The target is the large ribosomal subunit protein uL23 from Desulforapulum autotrophicum, and the binder is a nanobody (VHH) of 120 residues.

Target sequence: MREYDIIRRPINTEKTNLQKETDNQITFEVARDANRVDIKNAIEKIFNTRVQAVKTMQVKGKVKQRGRIVGKRRNWKKAIVKLMPGQRIDFFEGV

Starting binder sequence: EVQLVESGGGLVQPGRSLTLSCAASGFTSSGLYMGWYRQAPGKQRELVAAIVFDVTKYIDSVRGRFTISRDNAKNSIYLQMNSLRPEDTALYYCARPRGGNRWRPADLYWGQGTQVTVSS

Backbone model:
């Protein structure tokens, strides 16, 4: 078995939606061990597009407290993907 | 062995609601790309709703009435169908791309379908 999912999910916030509309940048949660080249290649293959640049950062998991119980979500990696001019990502290609 | 198994179809009166379920098994990756299609008698199979990651798409005739959702822990998707109309009568299929983000019928795994009949 060799399949794994480098691209986990898109991150949709007010800030990321603005970046998508104005700067042609889309933000994803990605596999923690993925590097920029892995992410670029995965996005280009999945979405049949061209990526100009990838920026990654580790995001600390949220700390939650419910009464006396404290929990923490696992740390995760975020990638900001800038597409080449004129390119876009279509989540529903061929539909 | 990969499988998509639909359930929840039935005979209902116009204006009523129904929830369809689709369980996926045997896949080596998470079911991040899944959708519902339908085929009415004498018509071509058409998309109804799809979910890619957390992004959803609906055809115009069901927007506002149908809601697709996903449960990653159960590797399942659901279609909540409200305000059902006779025109919604069809065999409803669960579908998933074989690879990549390609939604043409030949590029999809298909379930066997579950019948929804909306009639007085």
């Amino acid at each position: 078995m060799r399949e794994y999912d480098i691209i986990r999910r898109p991150i949709n916030t007010e800030k990321t939606n603005l970046q998508k509309e104005t700067d042609n940048q889309i933000t994803f949660e990605v596999a923690r061990d993925a590097n920029r080249v892995d992410i670029k290649n995965a996005i280009e293959k999945i979405f049949n597009t061209r990526v100009q640049a990838v920026k990654t950062m580790q995001v600390k998991g949220k700390v939650k407290q419910r009464g006396r119980i404290v929990g923490k979500r696992r740390n995760w990696k975020k990638a900001i993907v800038k597409l080449m001019p004129g390119q876009r990502i279509d989540f529903f290609e061929g539909v | 062995e990969v499988q998509l198994v639909e359930s929840g179809g039935g005979l209902v009166q116009p204006g009523r609601s129904l929830t369809l379920s689709c369980a996926a098994s045997g896949f080596t990756s998470s079911g991040l790309y899944m959708g519902w299609y339908r085929q009415a008698p004498g018509k071509q199979r058409e998309l109804v709703a799809a979910i890619v990651f957390d992004v959803t798409k609906y055809i115009d005739s069901v927007r506002g009435r149908f809601t697709i959702s996903r449960d990653n822990a159960k590797n399942s998707i659901y279609l909540q169908m409200n305000s059902l109309r006779p025109e919604d009568t069809a065999l409803y299929y669960c579908a998933r791309p074989r690879g990549g983000n390609r939604w043409r019928p030949a590029d999809l795994y298909w379930g066997q379908g579950t019948q929804v009949t909306v009639s007085s």

The site comprises target residues near the N terminus (M1, Y4, I7 to P10, N12), strand residue F28, a helix end and adjoining loop (K45 to N48), and the C-terminal tail (F91 to V95). Numbering is sequential along each chain and follows no antibody scheme. All structures and effects described here are computed, and none has been confirmed by experiment. Each mutant is built on and compared with the template, the best design up to that point.

The first mutant, L32K, alters a CDR1 leucine that only grazes target I7 and R8. This binder is predicted to bind about as strongly as the template. The lysine likewise brushes target Y4, I7 and R8, probably too lightly for its charge to matter, and is not kept.

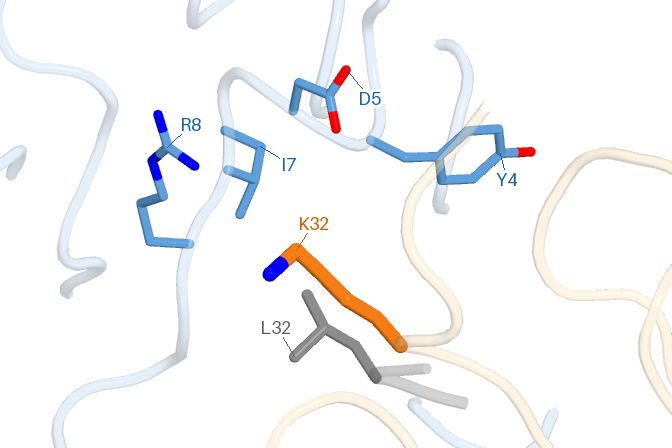
L32K with target Y4, D5, I7 and R8, showing the old side chain in gray, the new one in orange and target residues in blue. Here and below, any dashes link polar atoms that lie close in one sampled model; the text goes by what most predictions agree on, which may be fewer bonds.

T28F replaces a CDR1 threonine that rests against target M1. According to the structural model, T28F increases binding, and this mutant becomes the template. F28 itself has no persistent target contact, but binder F27 now lies against target M1 and Y4, and binder K57 hydrogen bonds to the backbone of target V95. Binder N101 loses its packing with target F91, and binder W103 its backbone-to-backbone bond with target E93. The benefit appears indirect, perhaps arising from a repositioned CDR1.

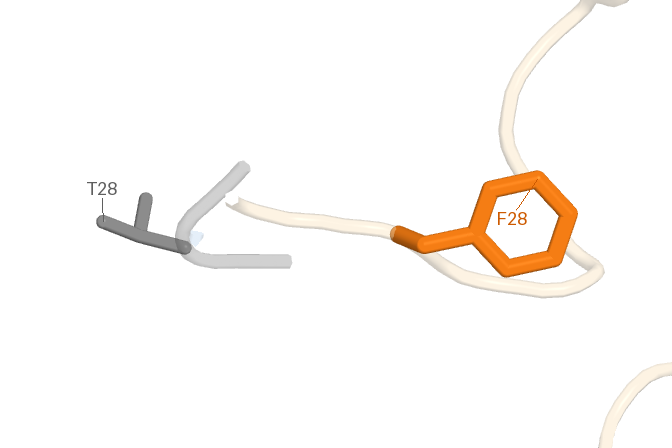
T28F, with the old binder laid onto the new pose and no target residue near enough to draw.

Y33N removes a CDR1 ring that, in this template, lies against target F92 and V95. The Y33N form is expected to grip the target about as tightly, so Y33 stays. The asparagine contacts and hydrogen bonds to target Y4, and binder W103 regains its backbone pairing with target E93. These gains may offset the losses, which include the contact of binder F27 with target Y4 and the hydrogen bond from binder K57.

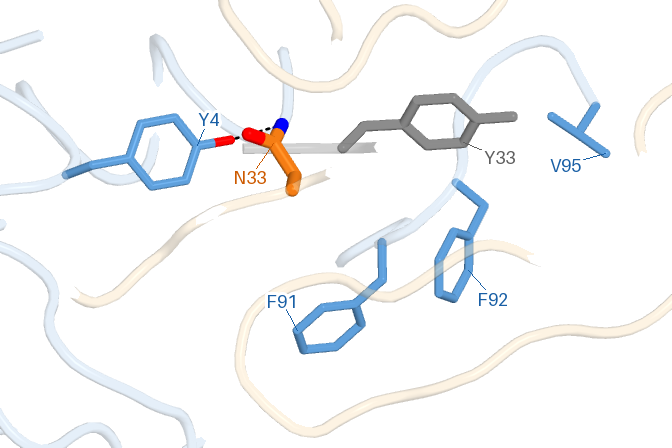
Y33N with target Y4, F91, F92 and V95.

S30W enlarges a CDR1 serine that just reaches target R8. The mutant is predicted to bind less avidly than the template. The tryptophan finds no steady partner, binder F27 leaves target M1 and Y4, and binder K57 loses its hydrogen bond. The added bulk probably disturbs the loop while offering the target little.

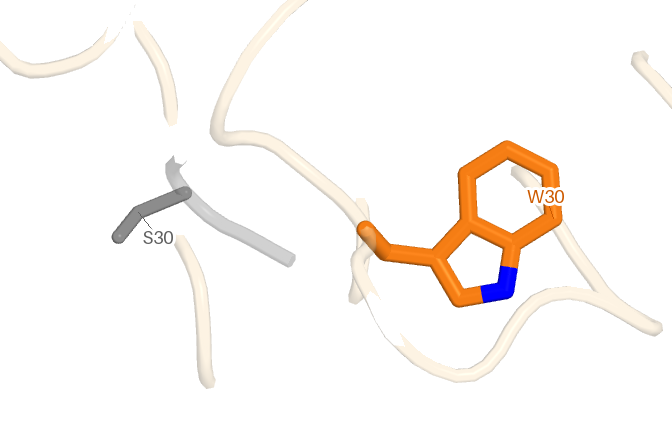
S30W, with the old binder laid onto the new pose and no target residue near enough to draw.

F53Y adds a hydroxyl to the CDR2 ring seated among target I7, R8, R9, P10 and F91. Of the template and this variant, the better predicted binder is the template. The tyrosine keeps most of the packing and hydrogen bonds to the backbone of target I7. Binder W103 also gains hydrogen bonds, while binder F27 loses target M1. The new bonds may not repay the cost of taking a hydroxyl out of water.

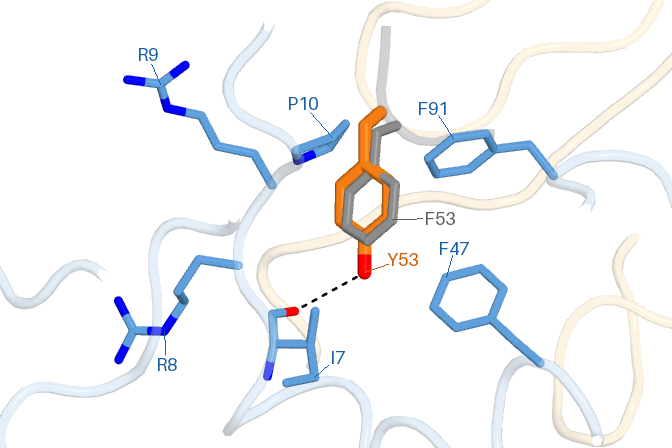
F53Y with target I7, R8, R9, P10, F47 and F91.

N101F changes a CDR3 asparagine whose backbone hydrogen bonds to that of target I46. This binder is computed to bind far more weakly than the template. It cannot be placed reliably on the target, so its contacts are unknown. A large ring may not fit where the two backbones approach closely.

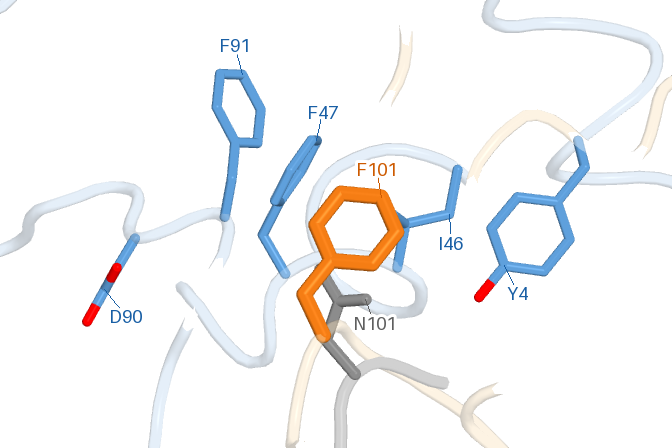
N101F with target Y4, I46, F47, D90 and F91.

D54P replaces a CDR2 aspartate in marginal contact with target P10. In the model, the substitution sharply decreases binding. No dependable binding arrangement emerges. Because the aspartate contributes little direct contact, the likelier cause is that proline, with its restricted backbone, distorts the loop carrying binder F53.

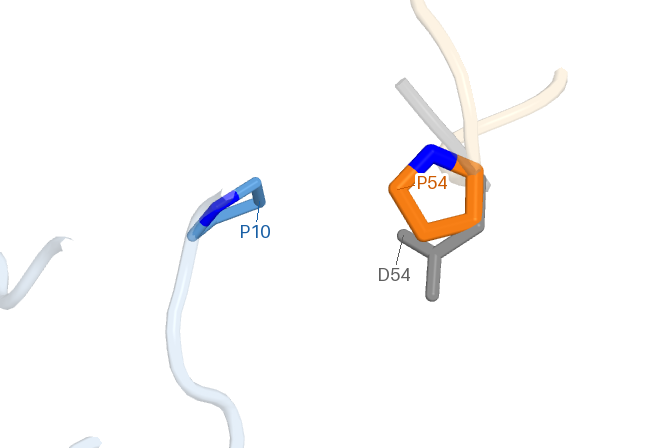
D54P beside target P10, with the variant laid onto the earlier design's pose.

N101Y puts tyrosine at the CDR3 position that pairs with the backbone of target I46. The N101Y form is predicted to grip the target much less tightly. Its placement is also uncertain. The hydroxyl does not rescue the ring, which suggests that aromatic bulk is the difficulty in both mutants at this position.

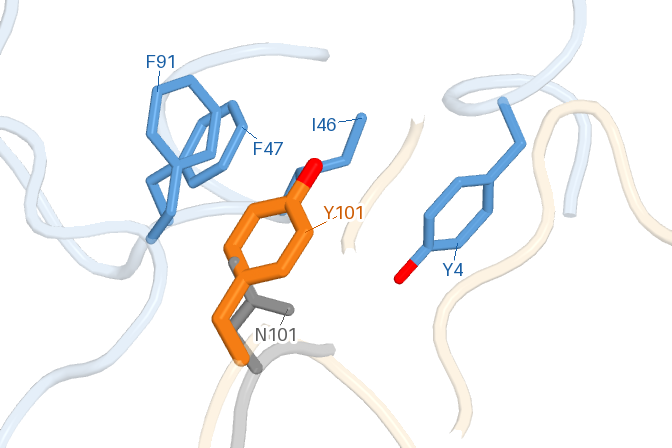
N101Y with target Y4, I46, F47 and F91, the variant laid onto the earlier design's pose.

A50I enlarges a CDR2 alanine that sits against target F92. This mutant is expected to bind far less avidly than the template. The model yields no trustworthy complex. Plausibly a methyl group already fills the space beside target F92, and a branched side chain holds the tail away.

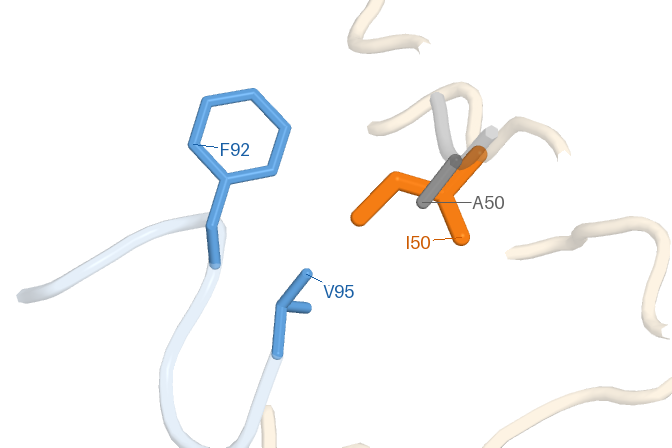
A50I with target F92 and V95.

W103Y alters a CDR3 tryptophan that contacts target F91, F92, E93 and V95 and hydrogen bonds to the E93 backbone. Neither the template nor the variant is clearly the better predicted binder, and the template stands. The tyrosine retains contact with target E93 and V95 and bonds to the backbone of target F91, so one polar anchor may stand in for another.

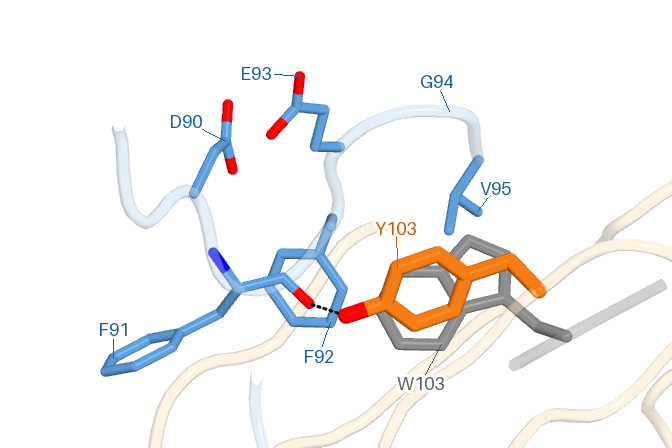
W103Y with target residues D90 to V95.

W103F exchanges the same tryptophan, which spans the target's tail, for a ring with no polar group. This binder is predicted to bind more weakly than the template. The phenylalanine packs only against target V95. It seems to retain aromatic bulk without the hydrogen bond that tryptophan and tyrosine each supply.

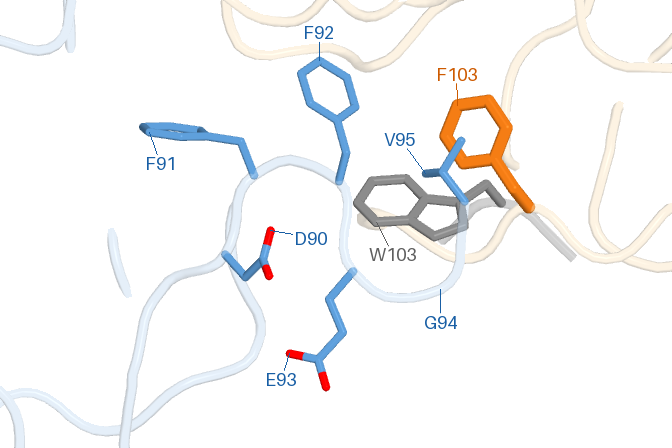
W103F with target residues D90 to V95.

G31D gives an acidic side chain to a CDR1 glycine that skims target Y4. According to the model, G31D decreases binding. The aspartate lies against Y4, but binder F27 and L32 both lose that residue, and F27 also loses target M1. Despite new contacts from CDR2 and CDR3, a side chain here appears to unsettle the fit of CDR1.

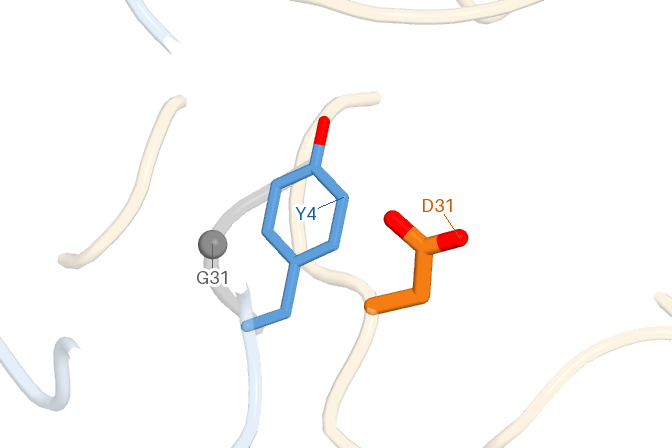
G31D beside target Y4, with the old binder laid onto the new pose.

W103V puts a small branched residue in place of the tryptophan that touches target F91, F92, E93 and V95. The W103V form is predicted to grip the target more tightly, making T28F+W103V the template. The valine nestles against target G94 and V95. Its smaller footprint does not explain the gain, although a compact nonpolar group may fit the end of the tail without needing a hydrogen bond.

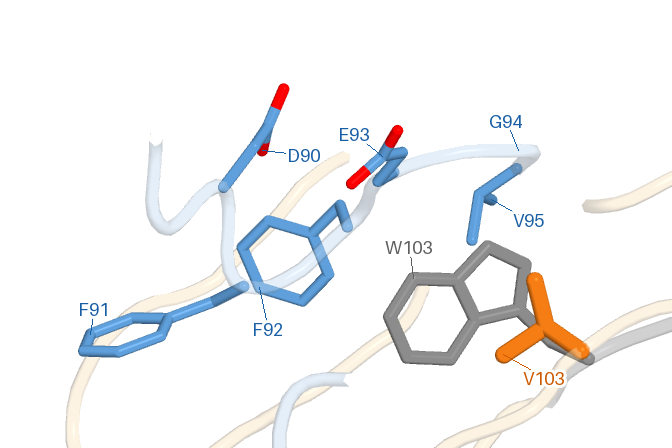
W103V with target residues D90 to V95.

G31L places a nonpolar side chain on the CDR1 glycine at the edge of target Y4. The mutant is expected to bind less avidly than the template. The leucine reaches target Y4, I7 and P10, but binder F53 loses target F91, and the backbone of binder N101 bonds to target Y4 instead of I46. As with aspartate, contacts made here seem to displace more useful ones.

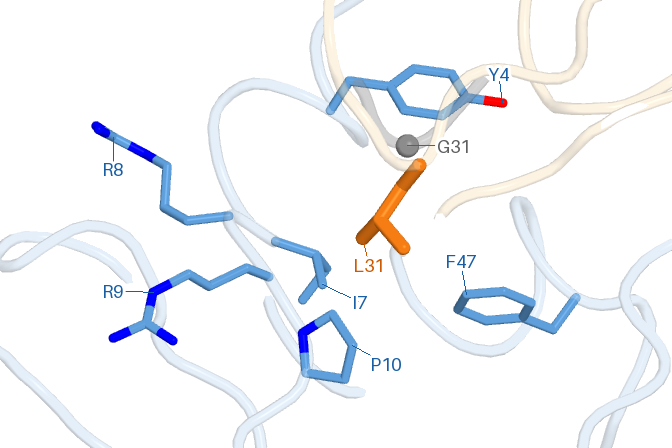
G31L with target Y4, I7, R8, R9, P10 and F47.

Y33A truncates the CDR1 tyrosine lying against target F92 and V95. Of the two designs, the template is by far the better predicted binder. The alanine contacts target F91 and F92, but neither it nor binder V103 packs against target V95. The tail's end probably loses support, and alanine cannot offer the compensating hydrogen bond that asparagine makes in the earlier template.

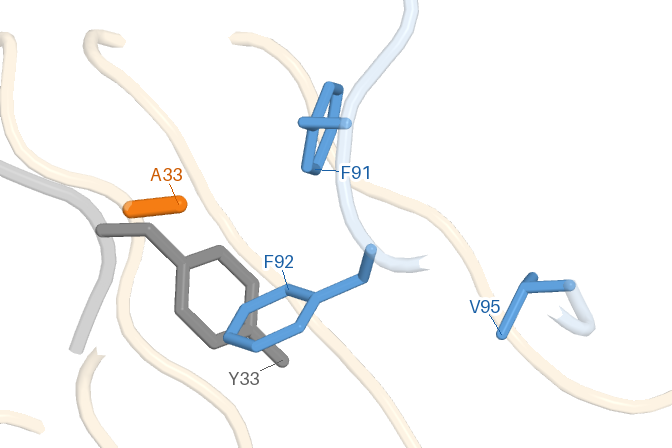
Y33A with target F91, F92 and V95.

Y33W substitutes a larger ring for the same tyrosine, again beside target F92 and V95. This binder is computed to bind more weakly than the template. The tryptophan touches the same residues, so the contacts leave the difference unexplained.

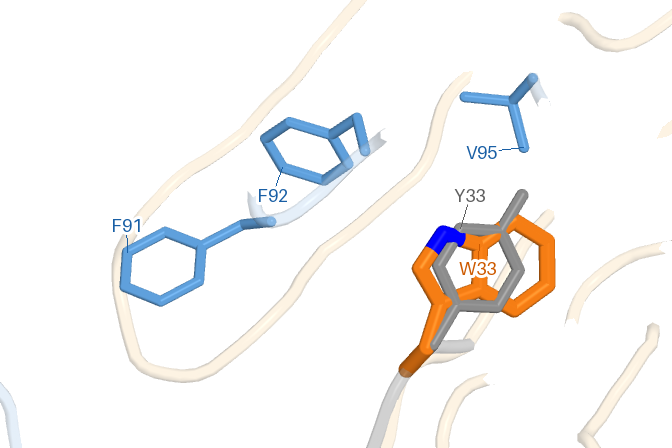
Y33W with target F91, F92 and V95.

V103E introduces a charge where the CDR3 valine meets target G94 and V95. The structural model indicates that V103E decreases binding. The glutamate makes only glancing contact with both, probably because its carboxylate prefers water and may be repelled by target E93 and the C terminus.

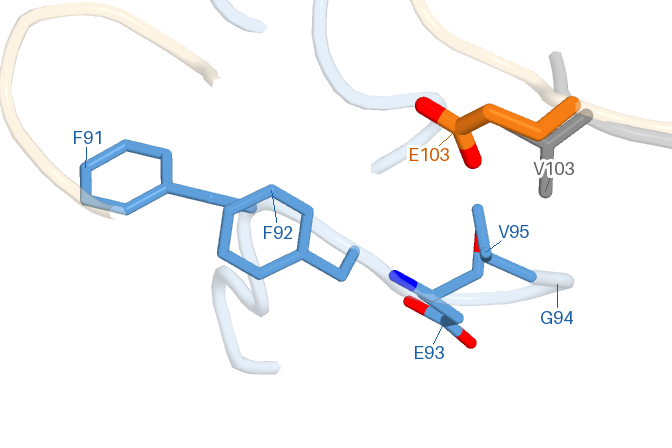
V103E with target residues F91 to V95.

V55E introduces a charge where a CDR2 valine meets target F91 and F92. The V55E form is predicted to grip the target more tightly and becomes the template. The glutamate packs against the same rings, so the contacts give no clear cause. Its methylene groups may preserve the packing while the carboxylate stays solvated near a target that is basic overall.

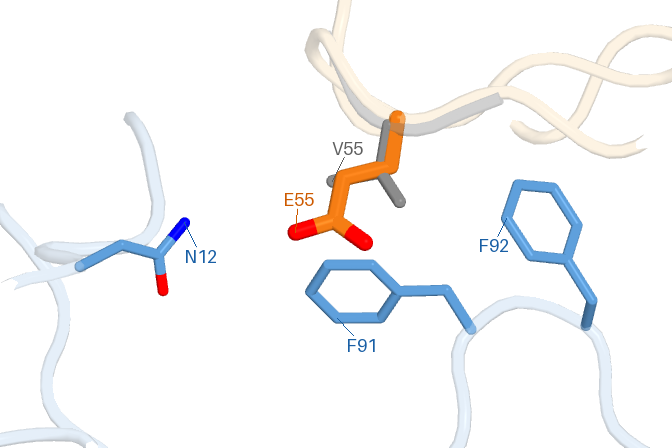
V55E with target N12, F91 and F92.

The best design of the series is T28F+V55E+W103V. It is predicted to bind far better than the starting binder, and its interface is modelled with confidence.

Final binder sequence: EVQLVESGGGLVQPGRSLTLSCAASGFFSSGLYMGWYRQAPGKQRELVAAIVFDETKYIDSVRGRFTISRDNAKNSIYLQMNSLRPEDTALYYCARPRGGNRVRPADLYWGQGTQVTVSS

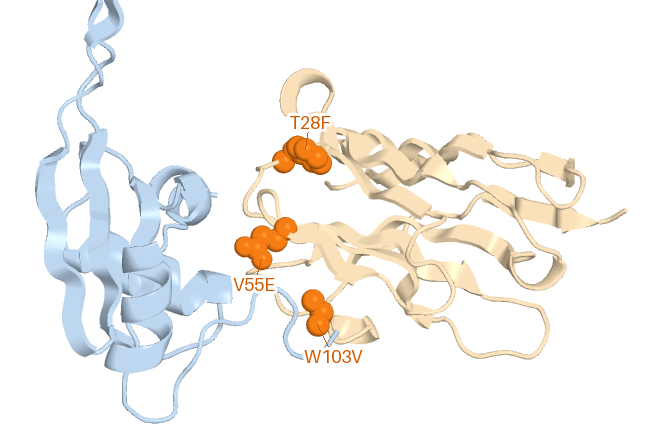
The final complex, with the target in pale blue, the binder in pale orange and the side chains that differ from the start as orange spheres.

The predictions favor a binder that encloses the target's hydrophobic tail, especially F91, F92 and V95, with closely fitting side chains. Binder Y33, L47, A50, V52, E55, K57 and V103 form this surface, and K57 also bonds to the backbone of target V95. Binder position 50 favors alanine over the bulkier isoleucine, position 55 glutamate over valine, and position 103 compact, nonpolar valine over aromatic rings or glutamate. At position 33, tyrosine is preferred to tryptophan and strongly to alanine, although asparagine matches it in an earlier template.

Beyond the tail, the predictions favor an unsubstituted phenyl ring at binder position 53, bridging target R8, R9 and P10 to F91, and a small polar asparagine at 101, engaging target Y4 and I46. Binder F27, S29 and L32 gather around target Y4, an arrangement apparently helped by phenylalanine at 28 and glycine at 31. The binder changes to avoid are aromatic rings at 101, proline at 54, added bulk at 30 or 50, and side chains at 31, even those that make new contacts of their own.